The target was the CRISPR-associated protein Csx16 from Gammaproteobacteria.

Target sequence: MSKTLFVSRHPATIEWAKMKGLAIDAWVEHLDESVLLNHGDHIIGTLPINIVEALNSKGVMYSHFSLDLKKELRGKELTMEELLSCQPRLDGYTVTRMV

Starting minibinder sequence: SEVIDEIPVDPDENKEELEELEKNGIKYYVDENGNIVIILDGPKMRLARSIFRSVVQAARKARGYLRVRREGDYVSIEVIDKNGKPIMRVTQAQ

In silico complex, binder last:
């Protein structure tokens, strides 16, 4: 049975995901080797591409939590209202290691 | 005007990352929301700023560069290492 994990430490991002009704099986603050992942699992987060590559190589799908971050909001922990003003969305990316 | 973003942006916000695209001869523009849009004749790849930063950081870690490839109807960006070997390819899921 495949599962969806949301990886974030940010309260407003987590609240957004809950507001959108995303079907999240587990919430984790960061991804480490204690998190068991199988082919067909789905990770949502803001991970660097080398981690996304490692996930994709194991058949784990990735969606990126994206913001159009306004200048005055950069570098802050956002409130829900601030986050909503930045077009929060999920974008899919695939990263493949080349031979 | 060559500035795509009408909102004043800290000159250092993406300066290094955009210079990397220019150094690699990669054609791009910045859309009204601040996304980096990488283009080839026809197809486009739209990068969220956090993904764009990660791509550039991977190239710098490899002491390498970036290459844009046409993959039929879509664009991919490759990270090339210091030996000229492609090590990663990024595509936006459809």
């Amino acid at each position: 049975m495949s599962k969806t994990l949301f990886v974030s430490r940010h309260p407003a991002t987590i609240e957004w995901a809950k507001m959108k009704g995303l079907a999240i099986d587990a919430w984790v603050e960061h991804l480490d080797e204690s998190v068991l992942l199988n082919h067909g699992d789905h990770i949502i987060g803001t991970l660097p591409i080398n981690i996304v590559e490692a996930l994709n190589s194991k058949g784990v799908m990735y969606s990126h939590f994206s913001l159009d971050l306004k200048k005055e909001l950069r570098g802050k922990e956002l409130t829900m209202e601030e986050l909503l003003s930045c077009q929060p969305r999920l974008d899919g990316y695939t990263v493949t290691r080349m031979v | 005007s060559e500035v795509i973003d009408e909102i004043p942006v800290d000159p250092d916000e993406n300066k290094e990352e955009l210079e990397e695209l220019e150094k690699n001869g990669i054609k791009y523009y910045v859309d009204e929301n601040g996304n980096i849009v990488i283009i080839l004749d026809g197809p486009k790849m739209r990068l969220a700023r956090s993904i764009f930063r990660s791509v550039v950081q991977a190239a710098r870690k490899a002491r390498g560069y970036l290459r844009v490839r046409r993959e039929g109807d879509y664009v991919s960006i490759e990270v090339i290492d210091k030996n000229g070997k492609p090590i990663m390819r990024v595509t936006q899921a459809q």

Every structure and binding effect described here was predicted by computation, not measured.

The binder mutation Val90→Trp was predicted to bind far more loosely than the template (the best design so far, here the starting one). Val90, on the binder's sixth strand, had packed against the target's Ile49 and Val95, whereas the variant could not be placed reliably on the target. The indole was probably too bulky for a site that suited a compact hydrophobic side chain.

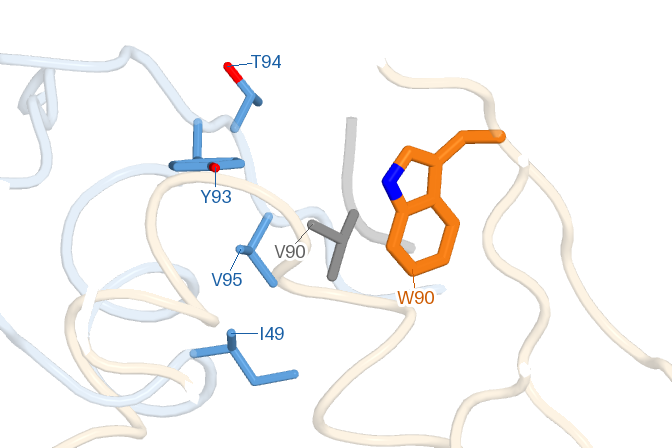
Val90→Trp, laid onto the earlier design's pose beside target Ile49, Tyr93, Thr94 and Val95, with the old side chain gray, the new one orange and target residues blue. Dashes in these pictures mark polar contacts in a single prediction; the description keeps to bonds found in a majority of the models.

Once Lys85→Phe + Pro86→Ile was introduced, the modelled interaction weakened greatly. In the loop before the same strand, Lys85 had only grazed the target's Val99, while Pro86 lay against its Met98. No dependable pose emerged. Losing the proline may have loosened the approach to the strand, but the two mutations were not separated.

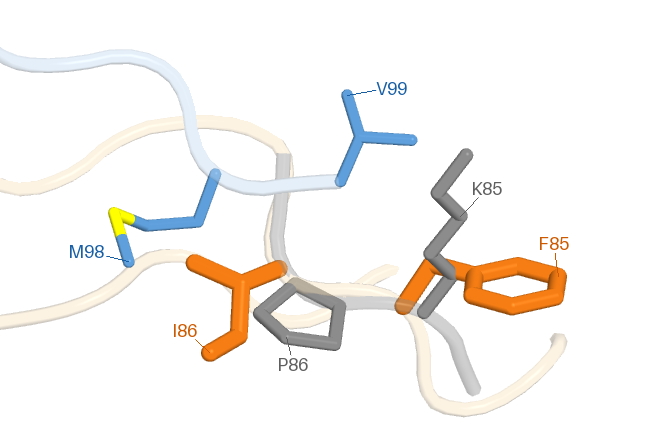
Pro86→Ile and Lys85→Phe with target Met98 and Val99.

Ser54→Val represented a large regression in predicted binding. From the binder's second helix, Ser54 had formed a hydrogen bond to the backbone of target Ile49. Valine has no hydroxyl to make that bond and is less favorable in a helix, which may explain why no convincing complex was obtained.

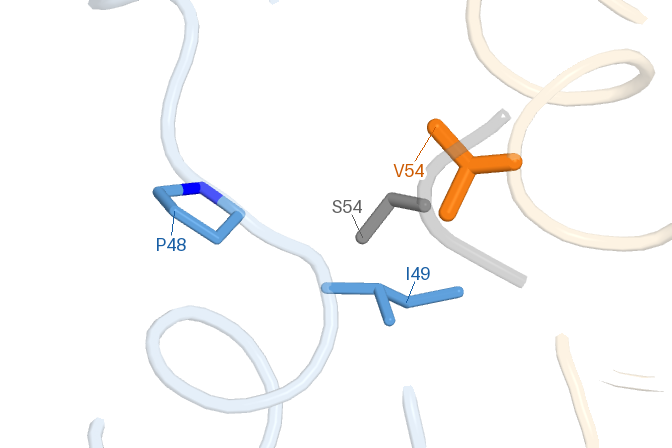
Ser54→Val with target Pro48 and Ile49.

Ala48→Ile + Ser50→Leu + Arg89→His was likewise expected to bind much more weakly than the template. The backbone of the loop residue Ala48 had hydrogen-bonded to target Tyr93, and the helical Ser50 to target His64. Arg89, on the binder's sixth strand, had paired with the backbone of target Thr96 and rested on Met98. The variant's placement was uncertain, and although leucine could not replace the serine's hydrogen bond, no single mutation could be blamed.

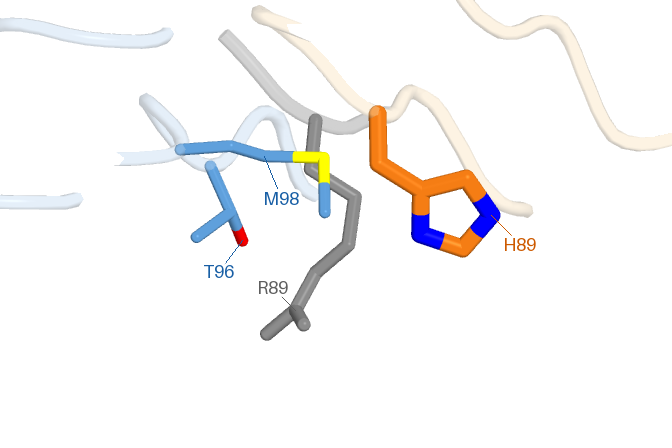
Arg89→His with target Thr96 and Met98.

With Ile51→Met + Ile87→Leu, the computed interaction strengthened greatly, and this variant became the template. Met51, in the second helix, packed on target His64 and Tyr93 as isoleucine had, and Leu87 kept the backbone hydrogen bond to target Met98. Elsewhere, the binder's Leu47 gained packing on Tyr93, and its Met88 exchanged target Asn50 for Glu53. Flexible, unbranched methionine may have fitted the two rings more closely, but the similar contacts did not reveal which mutation mattered.

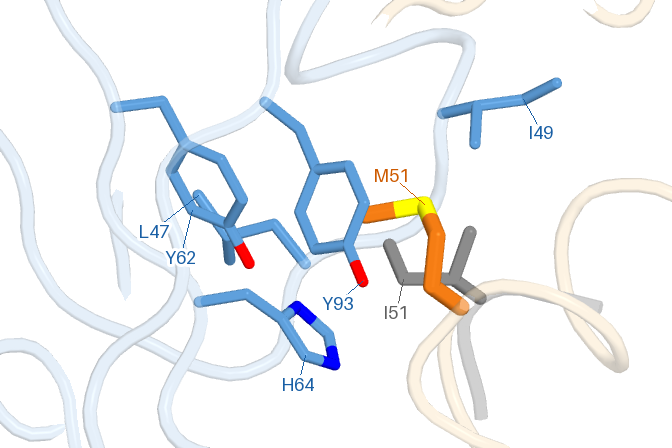
Ile51→Met with target Leu47, Ile49, Tyr62, His64 and Tyr93.

Met88→Tyr + Gln92→Asn brought no appreciable change in predicted binding and was not retained. Both positions lay on the sixth strand. Tyr88 kept methionine's packing on target Ile49, Glu53 and Val95 and added Asn50, while the shorter Asn92 only brushed target Gly92 and Tyr93, where glutamine had packed on the tyrosine. The binder's Leu47 also lost its packing on that ring.

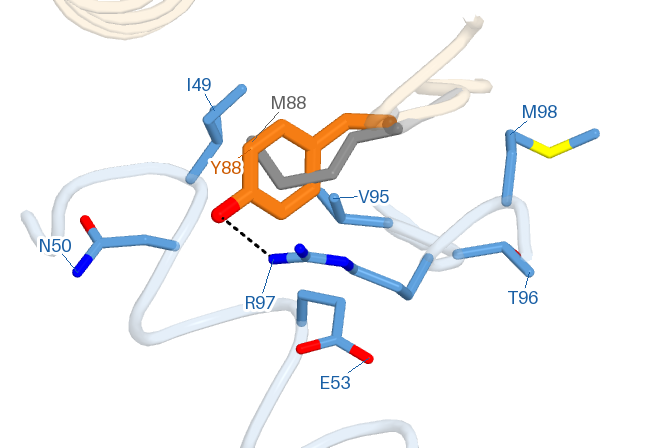
Met88→Tyr with target Ile49, Asn50, Glu53, Val95 and Arg97.

Gly34→Asp + Leu47→Trp + Met51→Leu was predicted to be far looser than the template. On the binder's second strand, Gly34 had lightly touched target Asp68 and Arg89, whereas aspartate made no persistent contact. Trp47, on the third strand, still packed on target Tyr93, and Leu51 added target Ile49 to methionine's partners. However, the binder shifted, its Asn35 lost a hydrogen bond to target Arg89, and its Arg46 approached that same positive charge. The combination appeared to disturb the fit around the arginine.

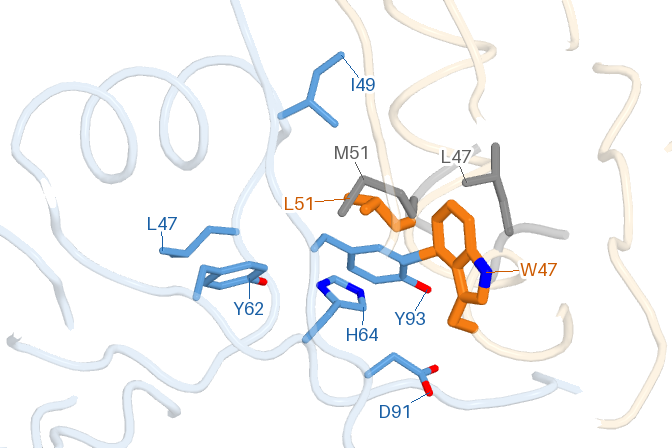
Met51→Leu and Leu47→Trp with target Ile49, His64, Asp91 and Tyr93.

Introducing Asn33→Gln + Met51→Leu + Ala93→Met also weakened the modelled interaction sharply. Gln33 preserved its loop's backbone hydrogen bond and packing with target Arg89. Near the binder's C-terminus, Met93 kept alanine's contacts with target Gly92 and extended over Tyr93 and Thr94. Leu51 reached target Ile49 but lost His64. Its presence in both this and the preceding variant cast suspicion on it without isolating its effect.

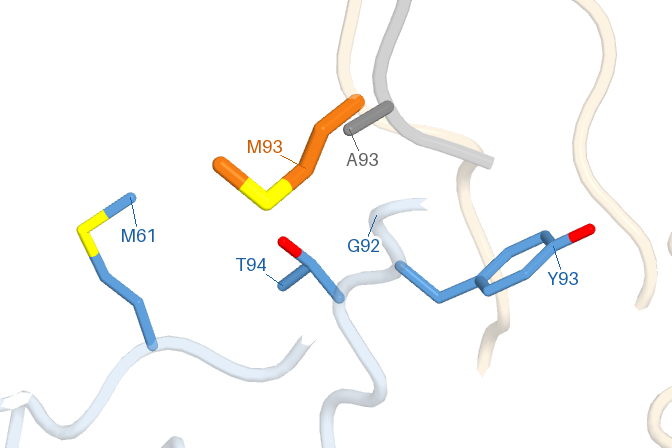
Ala93→Met with target Met61, Gly92, Tyr93 and Thr94.

For Glu32→Lys + Gln92→Asn, the prediction showed essentially no change from the template. Binder loop position 32 only skimmed target Gln87 with either charge, suggesting that it contributed little. Asn92 again gave up glutamine's packing on target Tyr93, as did the binder's Leu47, at no evident cost.

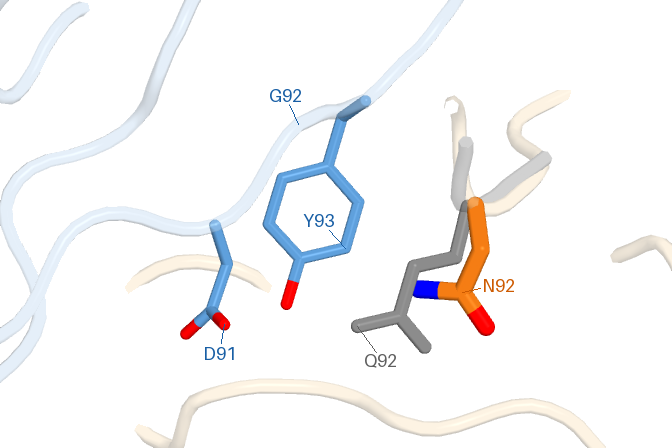
Gln92→Asn with target Asp91, Gly92 and Tyr93.

Met88→Tyr alone was probably indistinguishable from the template in computed affinity. The ring again added target Asn50 to the packing on Ile49, Glu53 and Val95, while the binder's Arg53 came near the like-charged target Arg74. This partly hydrophobic, partly polar patch seemed to accept either large side chain.

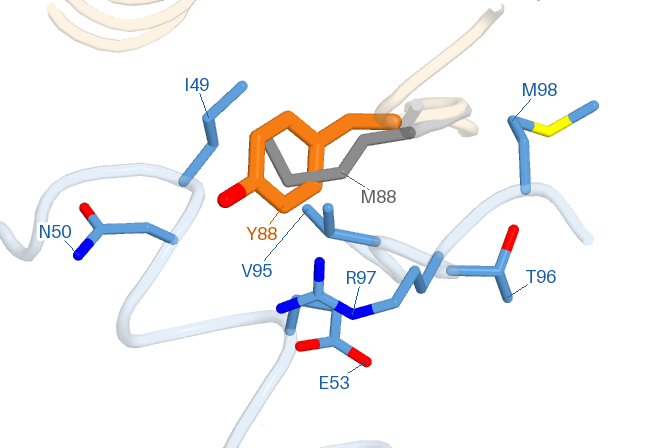
Met88→Tyr with target Ile49, Asn50, Glu53 and Val95.

Once Pro8→Leu + Met88→Tyr + Gln92→Asn was introduced, the predicted interaction strengthened, and all three mutations were carried forward. Tyr88 and Asn92 behaved as before, and the binder's Leu47 again loosened from target Tyr93. Because that pair had been neutral by itself, the comparison pointed to Pro8→Leu, at least in this background. Neither residue at this binder loop position touched the target consistently, so the contacts did not explain the gain.

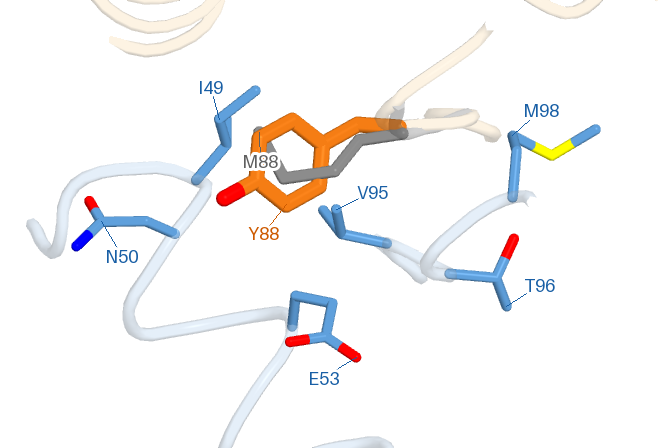
Met88→Tyr with target Ile49, Asn50, Glu53, Val95 and Met98.

Ala48→Leu amounted to a large regression in modelled binding. Leucine packed on target Tyr93, but alanine's backbone hydrogen bond to that residue disappeared. So did the bonds from the binder's Arg46 backbone to Tyr93 and from its Asn35 to target Arg89. A larger side chain probably displaced the loop, an interpretation compatible with the earlier variant containing Ile48.

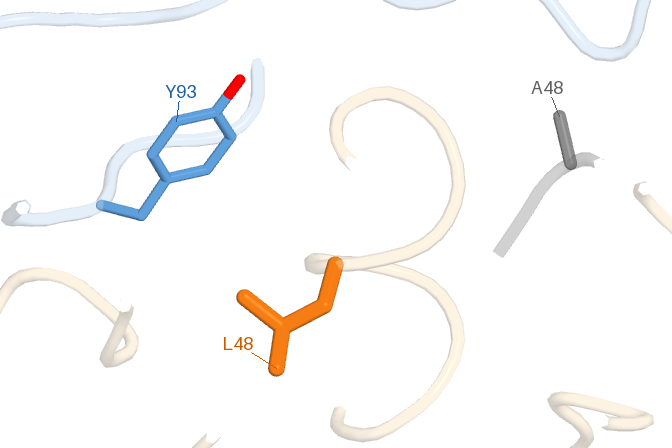
Ala48→Leu with target Tyr93, the old binder laid onto the new pose.

Leu47→Phe + Leu87→Gln + Ala93→Val was expected to bind more loosely than the template. Phe47 packed on target Tyr93, which leucine had been only grazing, and Gln87 kept the backbone bond to target Met98. Val93 added packing on target Thr94, and the binder's Asn92 gained contacts with target Gly92 and Tyr93. Against these gains, the backbone of binder Arg46 lost its bond to Tyr93, so extra bulk around the ring may have cost polar alignment.

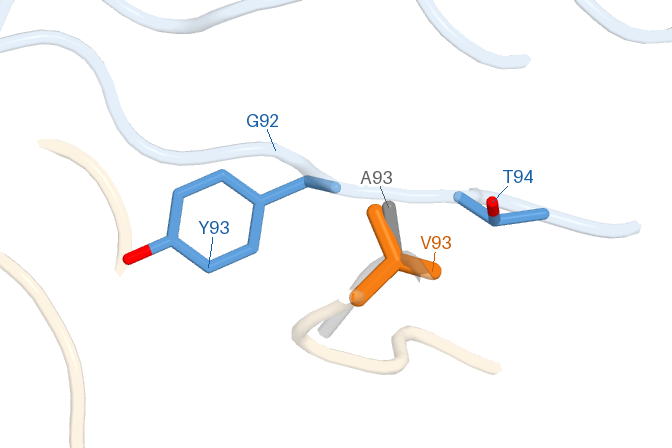
Ala93→Val with target Gly92, Tyr93 and Thr94.

With Asn35→Glu + Arg89→Gln, the computed interaction weakened. On the binder's second strand, Glu35 turned the hydrogen bond with target Arg89 into a salt bridge, but also lay close to the negative charge of target Asp91. The binder's Gln89 preserved the contacts with target Thr96 and Met98, while its Arg46 again lost the bond to Tyr93. Repulsion may have offset the salt bridge, although neither mutation was tested alone.

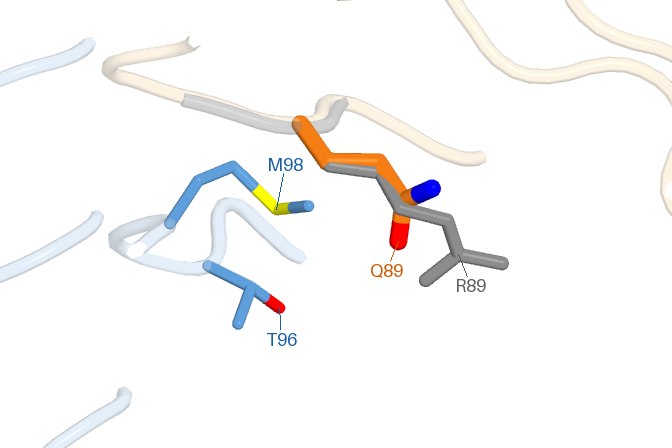
Arg89→Gln with target Thr96 and Met98.

Glu32→Leu + Leu47→Arg + Ala93→Tyr marked a large decline in predicted binding. Leu32 and Arg47 lost their predecessors' faint contacts with target Gln87 and Tyr93, respectively. The binder's new tyrosine kept the backbone bond to target Gly92, reached Met61 and hydrogen-bonded to the backbone of Tyr62. Yet the pose moved, separating binder Asn33 and Asn35 from target Arg89, and binder Glu16 from target Arg74. The new contacts apparently did not compensate for the displacement.

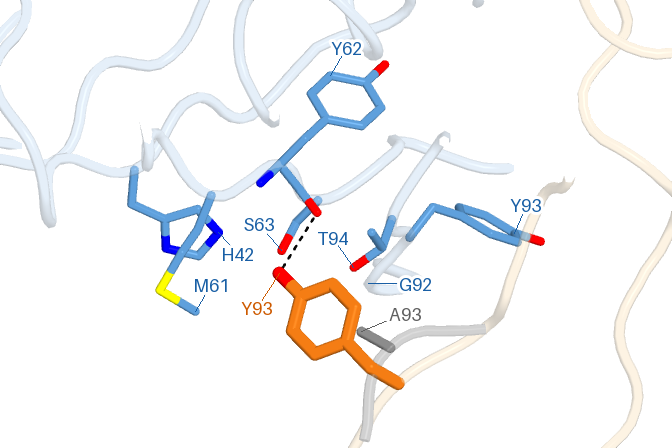
Ala93→Tyr with target Met61, Tyr62, Gly92, Tyr93 and Thr94.

Met51→Leu alone was predicted to be far looser than the template. Leucine still packed on target His64 and Tyr93, and the binder's Ala48 gained packing on the tyrosine, but its Arg46 lost the backbone bond there. Since both leucine and the original isoleucine belonged to weaker designs, an unbranched side chain probably fitted this site best.

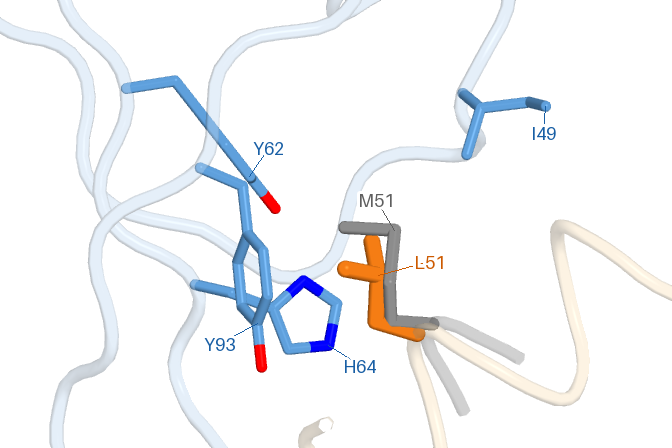
Met51→Leu with target Ile49, Tyr62, His64 and Tyr93.

Introducing Pro43→Glu strengthened the modelled interaction, and the variant became the template. Neither residue, on the binder's third strand, made a lasting target contact. Nevertheless, binder Leu47 packed on target Tyr93 again, and binder Val90 on target Ile49. Target Arg74 lost both a salt bridge with binder Glu16 and an unfavorable proximity to binder Arg49. Removing proline may have regularized the strand, so the benefit was presumably indirect.

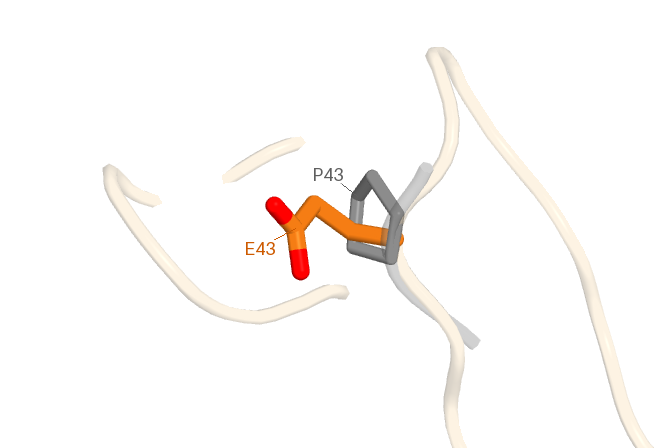
Pro43→Glu, with no target residue close enough to be drawn.

This variant was the best design overall, with a confidently modelled interface and far stronger predicted binding than the starting sequence. It carried Pro8→Leu + Pro43→Glu + Ile51→Met + Ile87→Leu + Met88→Tyr + Gln92→Asn.

Final sequence: SEVIDEILVDPDENKEELEELEKNGIKYYVDENGNIVIILDGEKMRLARSMFRSVVQAARKARGYLRVRREGDYVSIEVIDKNGKPLYRVTNAQ

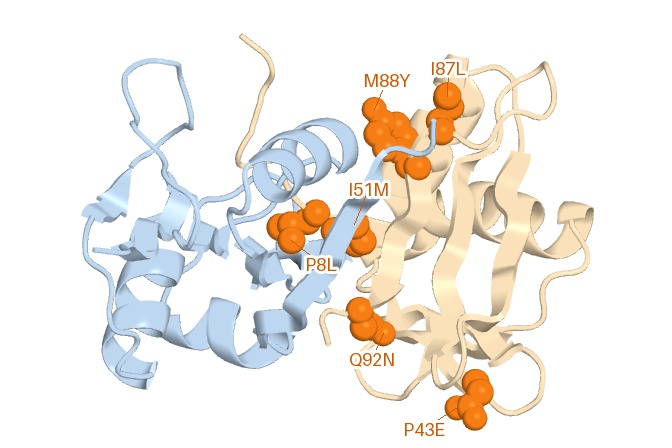
The whole final complex, with the target pale blue, the binder pale orange and the side chains that differ from the start shown as orange spheres.

Taken together, the predictions favored a binder that paired its backbone, through positions 87, 89, 91 and 93, with the target segment from Gly92 to Met98. Along that edge, they favored compact valine at binder position 90 against target Ile49 and Val95, and accepted methionine or tyrosine at 88. In the binder's helix, they preferred methionine at 51 against target His64 and Tyr93, and a small hydrogen-bonding serine at 54 beside the Ile49 backbone. Binder Ser50, Pro86, Ala93 and the neutral Asn35 also appeared worth keeping, although each was changed only alongside other residues. Replacing the non-contacting binder prolines at 8 and 43 was favored as well.

The predictions disfavored tryptophan at binder position 90, valine at 54, leucine at 51 and enlargement of Ala48. More generally, added packing was not rewarded when it came with the loss of hydrogen bonds from the binder's Arg46 and Ala48 backbone to target Tyr93, or from its Asn33 and Asn35 to target Arg89.